Student: Which surface of the target does this nanobody cover?

Tutor: The target is a bacterial protein containing a surface-adhesin protein E-like domain. The binder lies across several strands and the helices and loops beside them, a mix of hydrophobic and acidic side chains. Every structure here is a model, and every binding effect is a prediction drawn from those models.

Student: The target sequence is: MKKVLVSLILAFILNSGQQVFAVNWVHVGTSESGNVNYLDLDSVEHDGDYAYSWYKVIIKDPDNELKQNGADSIKAKLVFNCSNRTYKLIKSISYDSQGRVILEAEDTEGFESITPNTTPERIFNRICTNQENTS

The starting nanobody is: QVQLQESGGGLVQAGGSLRLSCTYSGQTSRISAMGWFRQAPGKERETVATITAGSGRTQYADAVKGRFTISRDNAKDTVYLEMNSLKPEDTAVYYCASIRFVIDGKPPFNWGQGTQVTVSS

The predicted pose of the binder on its target:
Amino acid sequence: MKKVLVSLILAFILNSGQQVFAVNWVHVGTSESGNVNYLDLDSVEHDGDYAYSWYKVIIKDPDNELKQNGADSIKAKLVFNCSNRTYKLIKSISYDSQGRVILEAEDTEGFESITPNTTPERIFNRICTNQENTS
Amino acid sequence: QVQLQESGGGLVQAGGSLRLSCTYSGQTSRISAMGWFRQAPGKERETVATITAGSGRTQYADAVKGRFTISRDNAKDTVYLEMNSLKPEDTAVYYCASIRFVIDGKPPFNWGQGTQVTVSS
């Protein structure tokens, strides 16, 4: 009995680590200017009413000021308050075409309301509502 | 709604040093990063140095690494650019900017008026 129980626990532990090595970028929108937005679904973490995730922008708009200053992509860490439908940007990192960091930014503002039909709303719906309720 | 004012530009001989200052005011709680940018005649504006609002992490263009230093004094709402070992190719109008990142839009830059730096040989 003890040996069988220990074997089942070890098998369960080994199976639970399967997605640590994969990044699951899910398309969550394309802006009117053509910038393409992705959510790292595997990065989502919950802490009470808060949900954290990484998000990526591929900058396609040639008139984007960051692109005009050499950026091709941005990665940003977000936090959402799932109880009151607000969010904020924790940090962002802008990269050039060679993957070198050209700018980092840290948000010092408080939470702001999520506007309908925006990328923050699409991410909120993915991580605060249906997926949280089905776990 | 961030107002920026640069000062400290001027004429300096090659090998010399200069310190630029940028005071900022207004909706400063929305600032995600600050930076110095420059534009020489007939060239596009380029990033010189940036600093993050919270932890103060810095980034520099390759052309200025080891010669220029960006810093902030939060008590004075001022960002500085210390420029050492100046070269004639550093001649440009230097702009201070604040950056607020937003999702779904262009990051809003707020620009100062610029200050001329001229490095003579």

Tutor: Numbering is sequential along each chain, with no antibody scheme. Replacements are always in the binder, and each round is compared with the reference, the best design so far.

Student: Round one makes R30→L, S55→T and I103→L. R30 forms a salt bridge with target E109, S55 hydrogen-bonds to target E106, and I103 sits among target Y55, L78, Y87, T119 and P120. Is binding unaffected?

Tutor: No, it is predicted to drop. Threonine keeps the hydrogen bonds, but L30 cannot form the salt bridge and L103 loses target T119. Either loss could contribute.

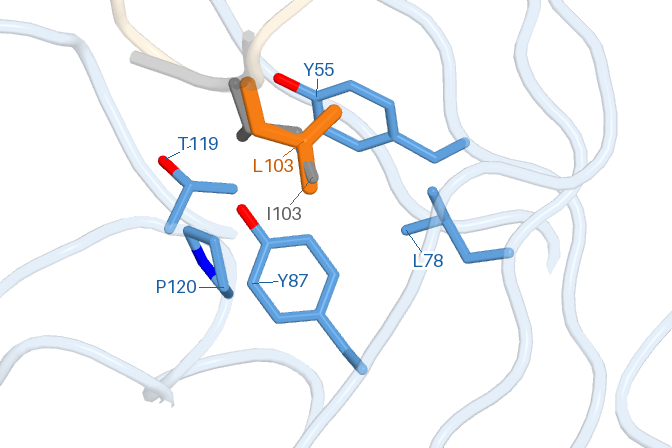
I103→L beside target Y55, L78, Y87, T119 and P120, with the old side chain gray, the new one orange and target residues blue. Each close-up shows one of several predicted models, with close polar atoms joined by dashes; the text follows the consensus of the predictions, so the two can differ.

Student: Next come S29→H, S32→F and F101→H. In CDR1, S29 and S32 make backbone bonds to target T108 and E106; in CDR3, F101 rests on target L66, S92, L103 and A105. Is the binder likely to get stickier?

Tutor: No, likely less sticky. The pose shifts: F32 moves to target L66, I102 and L103, while H101 hydrogen-bonds to target S92 and S94. These probably fail to repay the lost backbone bonds.

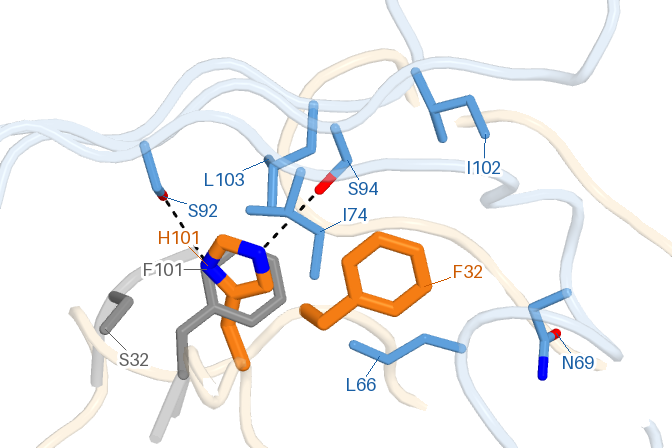
F101→H and S32→F with target L66, I74, S92, S94, I102 and L103.

Student: How would you tag R57→S, F101→M and V102→G: better, worse or tie? R57 in CDR2 pairs with target E104, F101 has those same contacts, and V102 has no steady partner.

Tutor: Better, by prediction, so this becomes the reference. S57 hydrogen-bonds to target E104, M101 lies along target L89, I90, K91 and A105 through D107, and CDR1 gains backbone bonds to target T108. Flexible methionine beside glycine may fit these strands better, though the replacements share the credit.

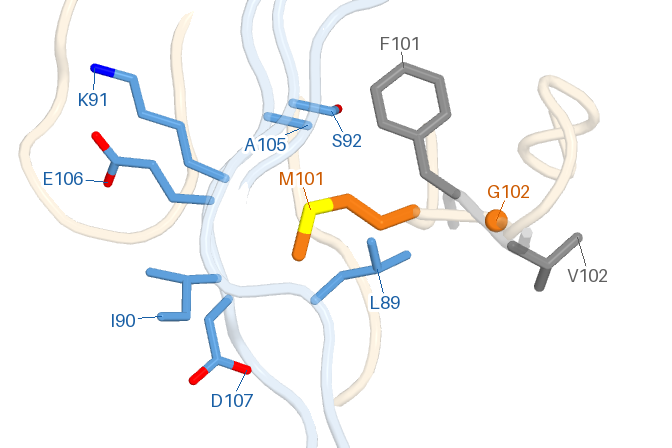
F101→M and V102→G with target L89 to S92 and A105 to D107.

Student: Now S32→N and I103→L. S32 touches target A105 and bonds to the target's E106 backbone; I103 contacts target Y55 and P120. Gain, loss or wash?

Tutor: A large predicted loss. N32 keeps those bonds and L103 adds target Y87 and L89, but binder R100 loses its salt bridge to target E109. Leucine's different branching may displace the loop.

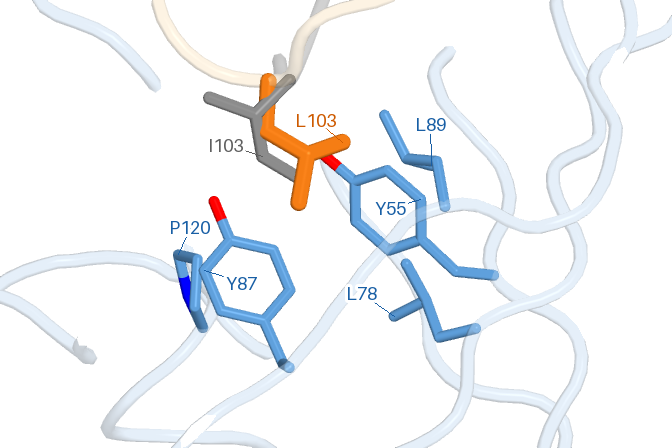
I103→L with target Y55, L78, Y87, L89 and P120.

Student: Take S29→F and K106→N. S29 uses its backbone to reach target T108, and K106 grazes target S33, N35 and N64. Weaker or stronger than the reference?

Tutor: Probably neither; the reference stays. F29 keeps the backbone bond, which needs no particular side chain. N106 hydrogen-bonds to target S33 and N64, but bonds lost elsewhere may cancel that.

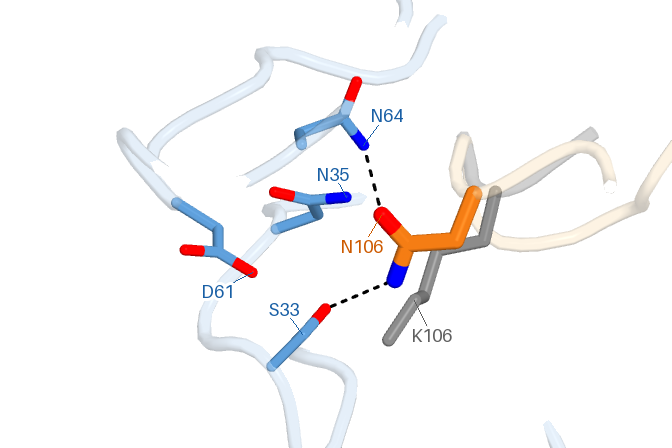
K106→N with target S33, N35, D61 and N64.

Student: What do S55→Y and M101→I do to complex formation? S55 bonds to target E106 through backbone and side chain, and M101 spans two target strands.

Tutor: It is predicted to be strongly disfavoured. Binder Y55 loses the side-chain bond, and I101 loses target I90, K91 and E106. Branched isoleucine probably lacks methionine's reach.

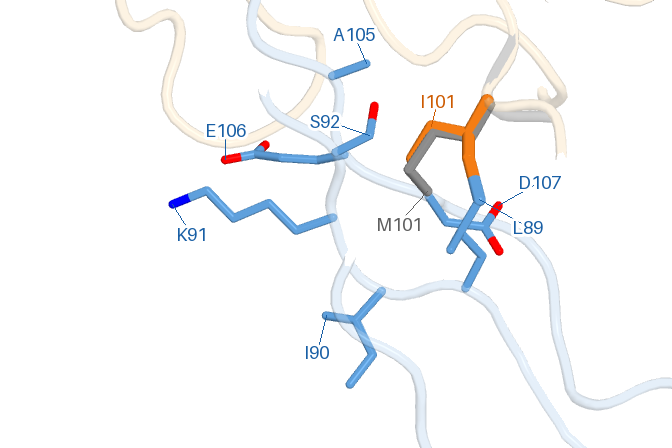
M101→I with target L89 to S92 and A105 to D107.

Student: Would R30→M and F109→V leave binding unaffected? R30 contacts target T108 and E109, while F109 covers target E65 and L66.

Tutor: No, it is expected to fall sharply. M30 keeps only target E109, and V109 merely brushes target E65. Valine seems too small to cover that helix.

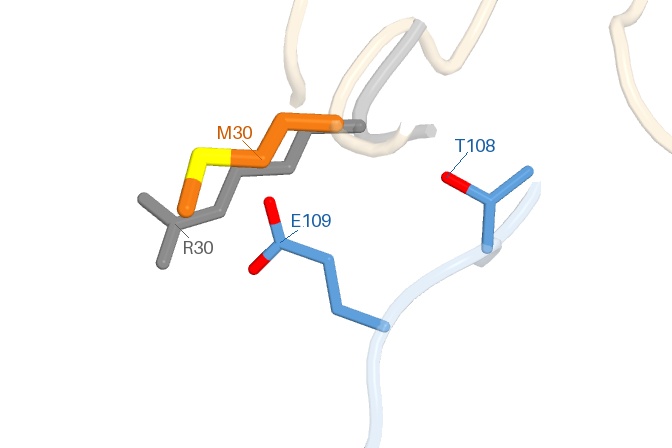
R30→M with target T108 and E109.

Student: Do S55→T and G105→Y make it stickier? S55 holds target E106, and G105 in CDR3 makes a backbone bond to target N64.

Tutor: No, likely far less sticky. T55 keeps its bonds and Y105 nestles against target Y55, V57, L66 and I74, yet the bond to N64 goes, as do CDR1 bonds to target T108. The bulky ring may push the binder out of place.

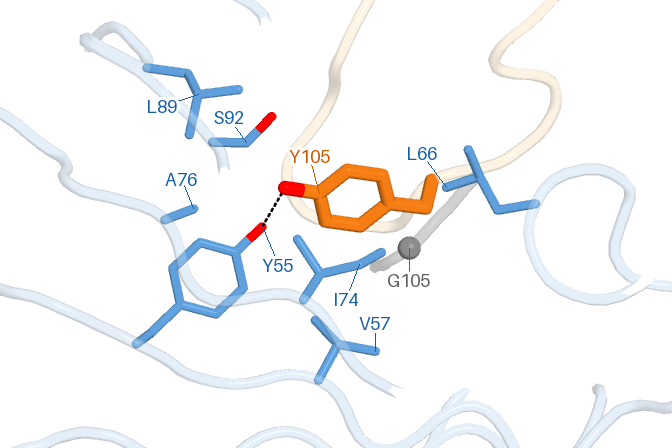
G105→Y with target Y55, V57, L66 and I74.

Student: Give me a tag for S32→N, I103→L and K106→Q. The old residues touch target A105 and E106, target Y55 and P120, and, faintly, target S33, N35 and N64, respectively.

Tutor: Worse, as modelled. N32 keeps its bonds, L103 trades target Y55 for Y87 and L89, and Q106 finds no steady partner. The drop is smaller than without K106→Q, which the contacts do not explain.

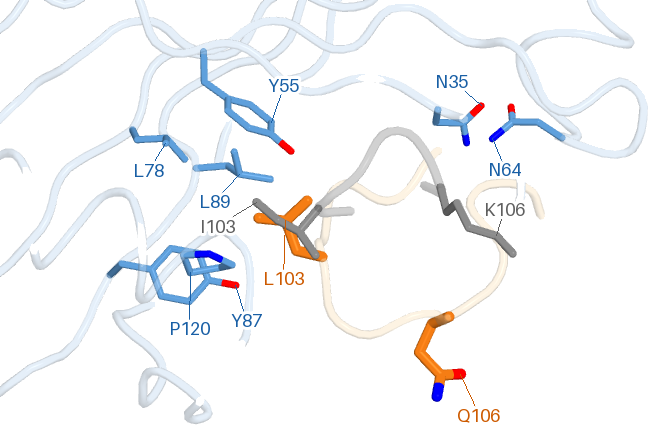
I103→L and K106→Q with target Y55, N64, Y87, L89 and P120.

Student: A quick check on G54→V and M101→G, where G54 has a backbone bond to target E106 and M101 stretches from target L89 to D107: gain, loss or wash?

Tutor: A heavy predicted loss. V54 retains its bond, but G101 only skims target L89. Removing methionine's packing is the likelier cause.

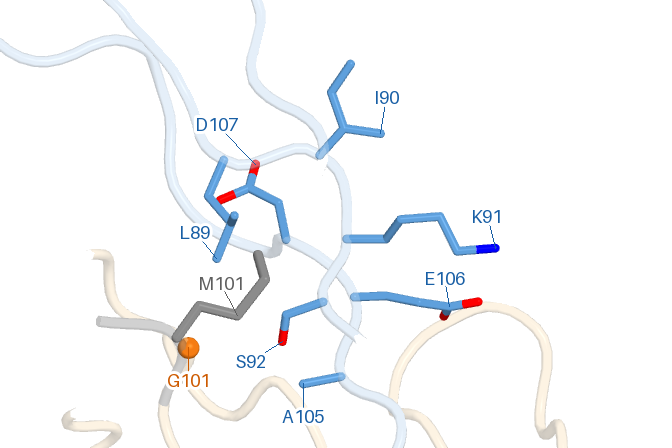
M101→G with target L89 to S92 and A105 to D107.

Student: With M101→P and I103→F, is binding weaker or stronger? M101 bridges those strands, and I103 leans on target Y55 and P120.

Tutor: Much weaker, most likely. F103 adds target L78, Y87, L89 and T119, but P101 keeps only L89, and several CDR1 bonds disappear. Proline probably both shortens the reach and constrains the loop.

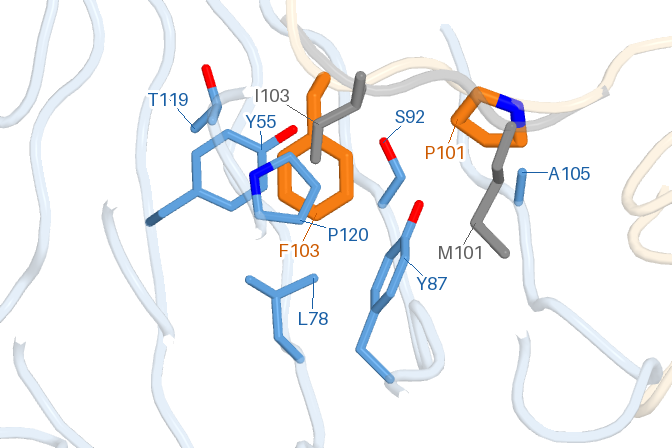
I103→F and M101→P with target Y55, L78, Y87, S92, A105 and P120.

Student: Predict complex formation for S55→A, D104→I and K106→R. S55 bonds to target E106, D104 bonds to target N35, N37 and T119, and K106 makes only glancing contact.

Tutor: It is predicted to be disfavoured. A55 keeps only its backbone bond, I104 turns to target Y55 and L78, and R106 grazes target N64. Hydrophobic contact apparently does not replace the lost hydrogen bonds.

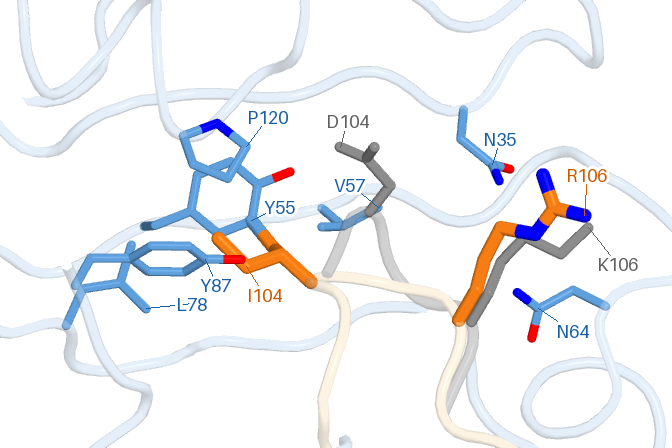
D104→I and K106→R with target N35, Y55, N64 and L78.

Student: Is binding unaffected by S55→D and F109→G? S55 engages target E106, and F109 lies over target E65 and L66.

Tutor: No, it is predicted to drop steeply, and no reliable pose emerges, so new contacts are unknown. Plausibly, aspartate repels target E106 while glycine uncovers the helix.

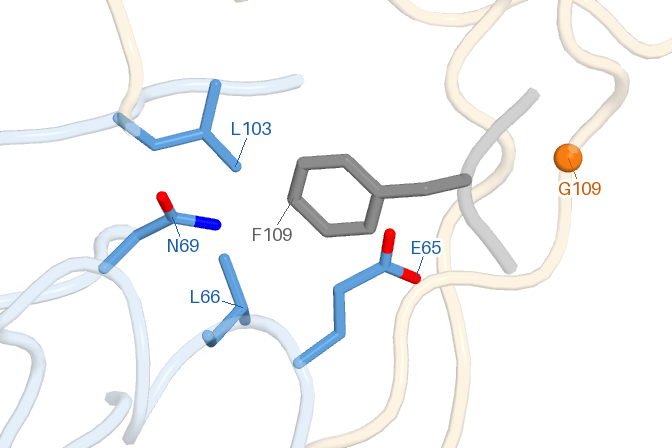
F109→G with target E65, L66, N69 and L103.

Student: Might S32→N and P107→A make it stickier? S32 contacts target A105 and E106, and P107 in CDR3 touches target L66.

Tutor: Yes, likely stickier, and this is the new reference. N32 keeps its bonds while packing against target E106, A107 still touches L66, and binder F109 gains a backbone bond to target E65. Removing proline may relax the loop. S32→N also appears in two losing rounds, so those may reflect I103→L, though neither is tested alone.

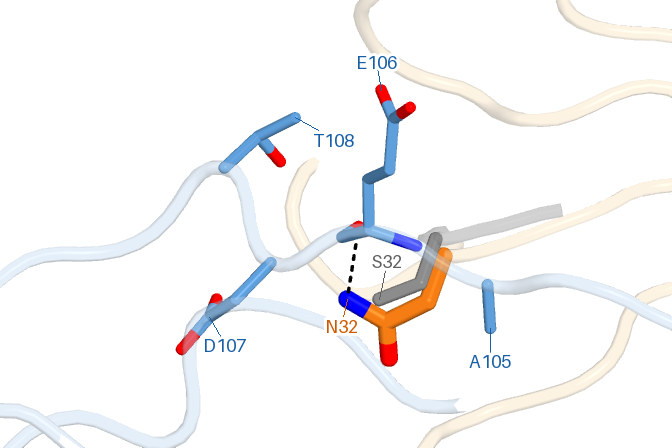
S32→N with target A105, E106, D107 and T108.

Student: Better, worse or tie for A107→R and F109→L? Both old residues touch target L66, and F109 also holds target E65.

Tutor: Far worse, by prediction. R107 adds hydrogen bonds to target S92 and S94, but L109 loses L66 and the backbone bond to E65. The aromatic ring again seems hard to replace.

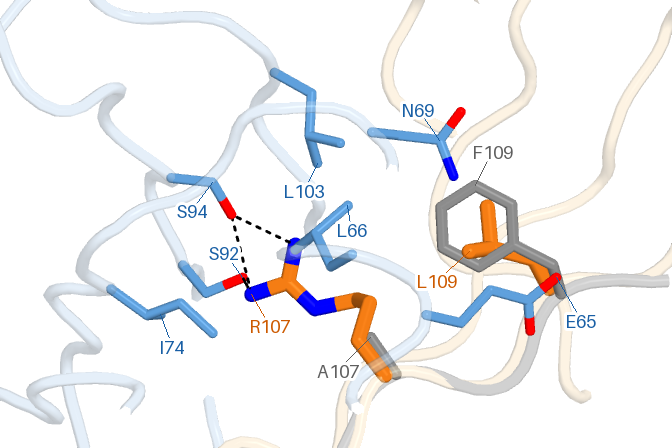
A107→R and F109→L with target E65, L66, S92 and S94.

Student: Consider N32→K, A53→Y and S55→W. N32 and S55 bond to target E106, and A53 brushes target E106 and T108. Gain, loss or wash?

Tutor: A large predicted loss. K32 forms salt bridges with target D107 and E109, but binder Y53 finds no steady partner, and positions 32, 52, 55 and 57 all lose hydrogen bonds. Bulk probably disrupts the close fit around target E104 and E106.

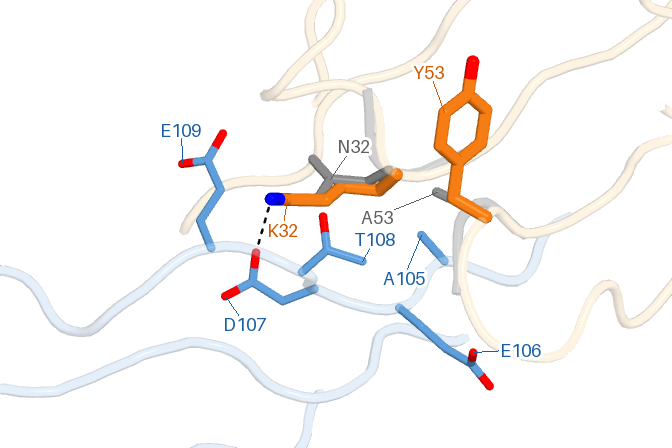
N32→K and A53→Y with target A105 to E109.

Student: Which design comes out best overall?

Tutor: The one carrying S32→N, R57→S, F101→M, V102→G and P107→A. It is predicted to bind far better than the start, with a confidently modelled interface: QVQLQESGGGLVQAGGSLRLSCTYSGQTSRINAMGWFRQAPGKERETVATITAGSGSTQYADAVKGRFTISRDNAKDTVYLEMNSLKPEDTAVYYCASIRMGIDGKAPFNWGQGTQVTVSS

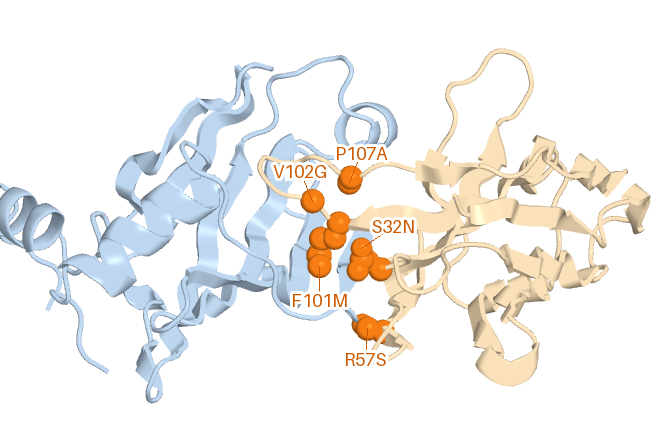
The whole final complex, with the target pale blue, the binder pale orange and side chains that differ from the start as orange spheres.

Student: So what does this target want from a binder?

Tutor: The predictions favour compact polar residues at binder positions 32, 55 and 57, hydrogen-bonding to target E104 and E106. In CDR3 they favour flexible M101 across the strands, I103 against target Y55 and P120, D104 bonding to target N37 and T119, small residues at 102, 105 and 107, and aromatic F109 over target E65 and L66. Binder positions 29 and 106 look more tolerant.

They disfavour crowding target E106 or placing an acid beside it, shortening the side chain at binder position 101, and shrinking the one at 109. Because replacements come in groups, these preferences are inferences, but extra contacts repeatedly fail to pay when existing hydrogen bonds are lost.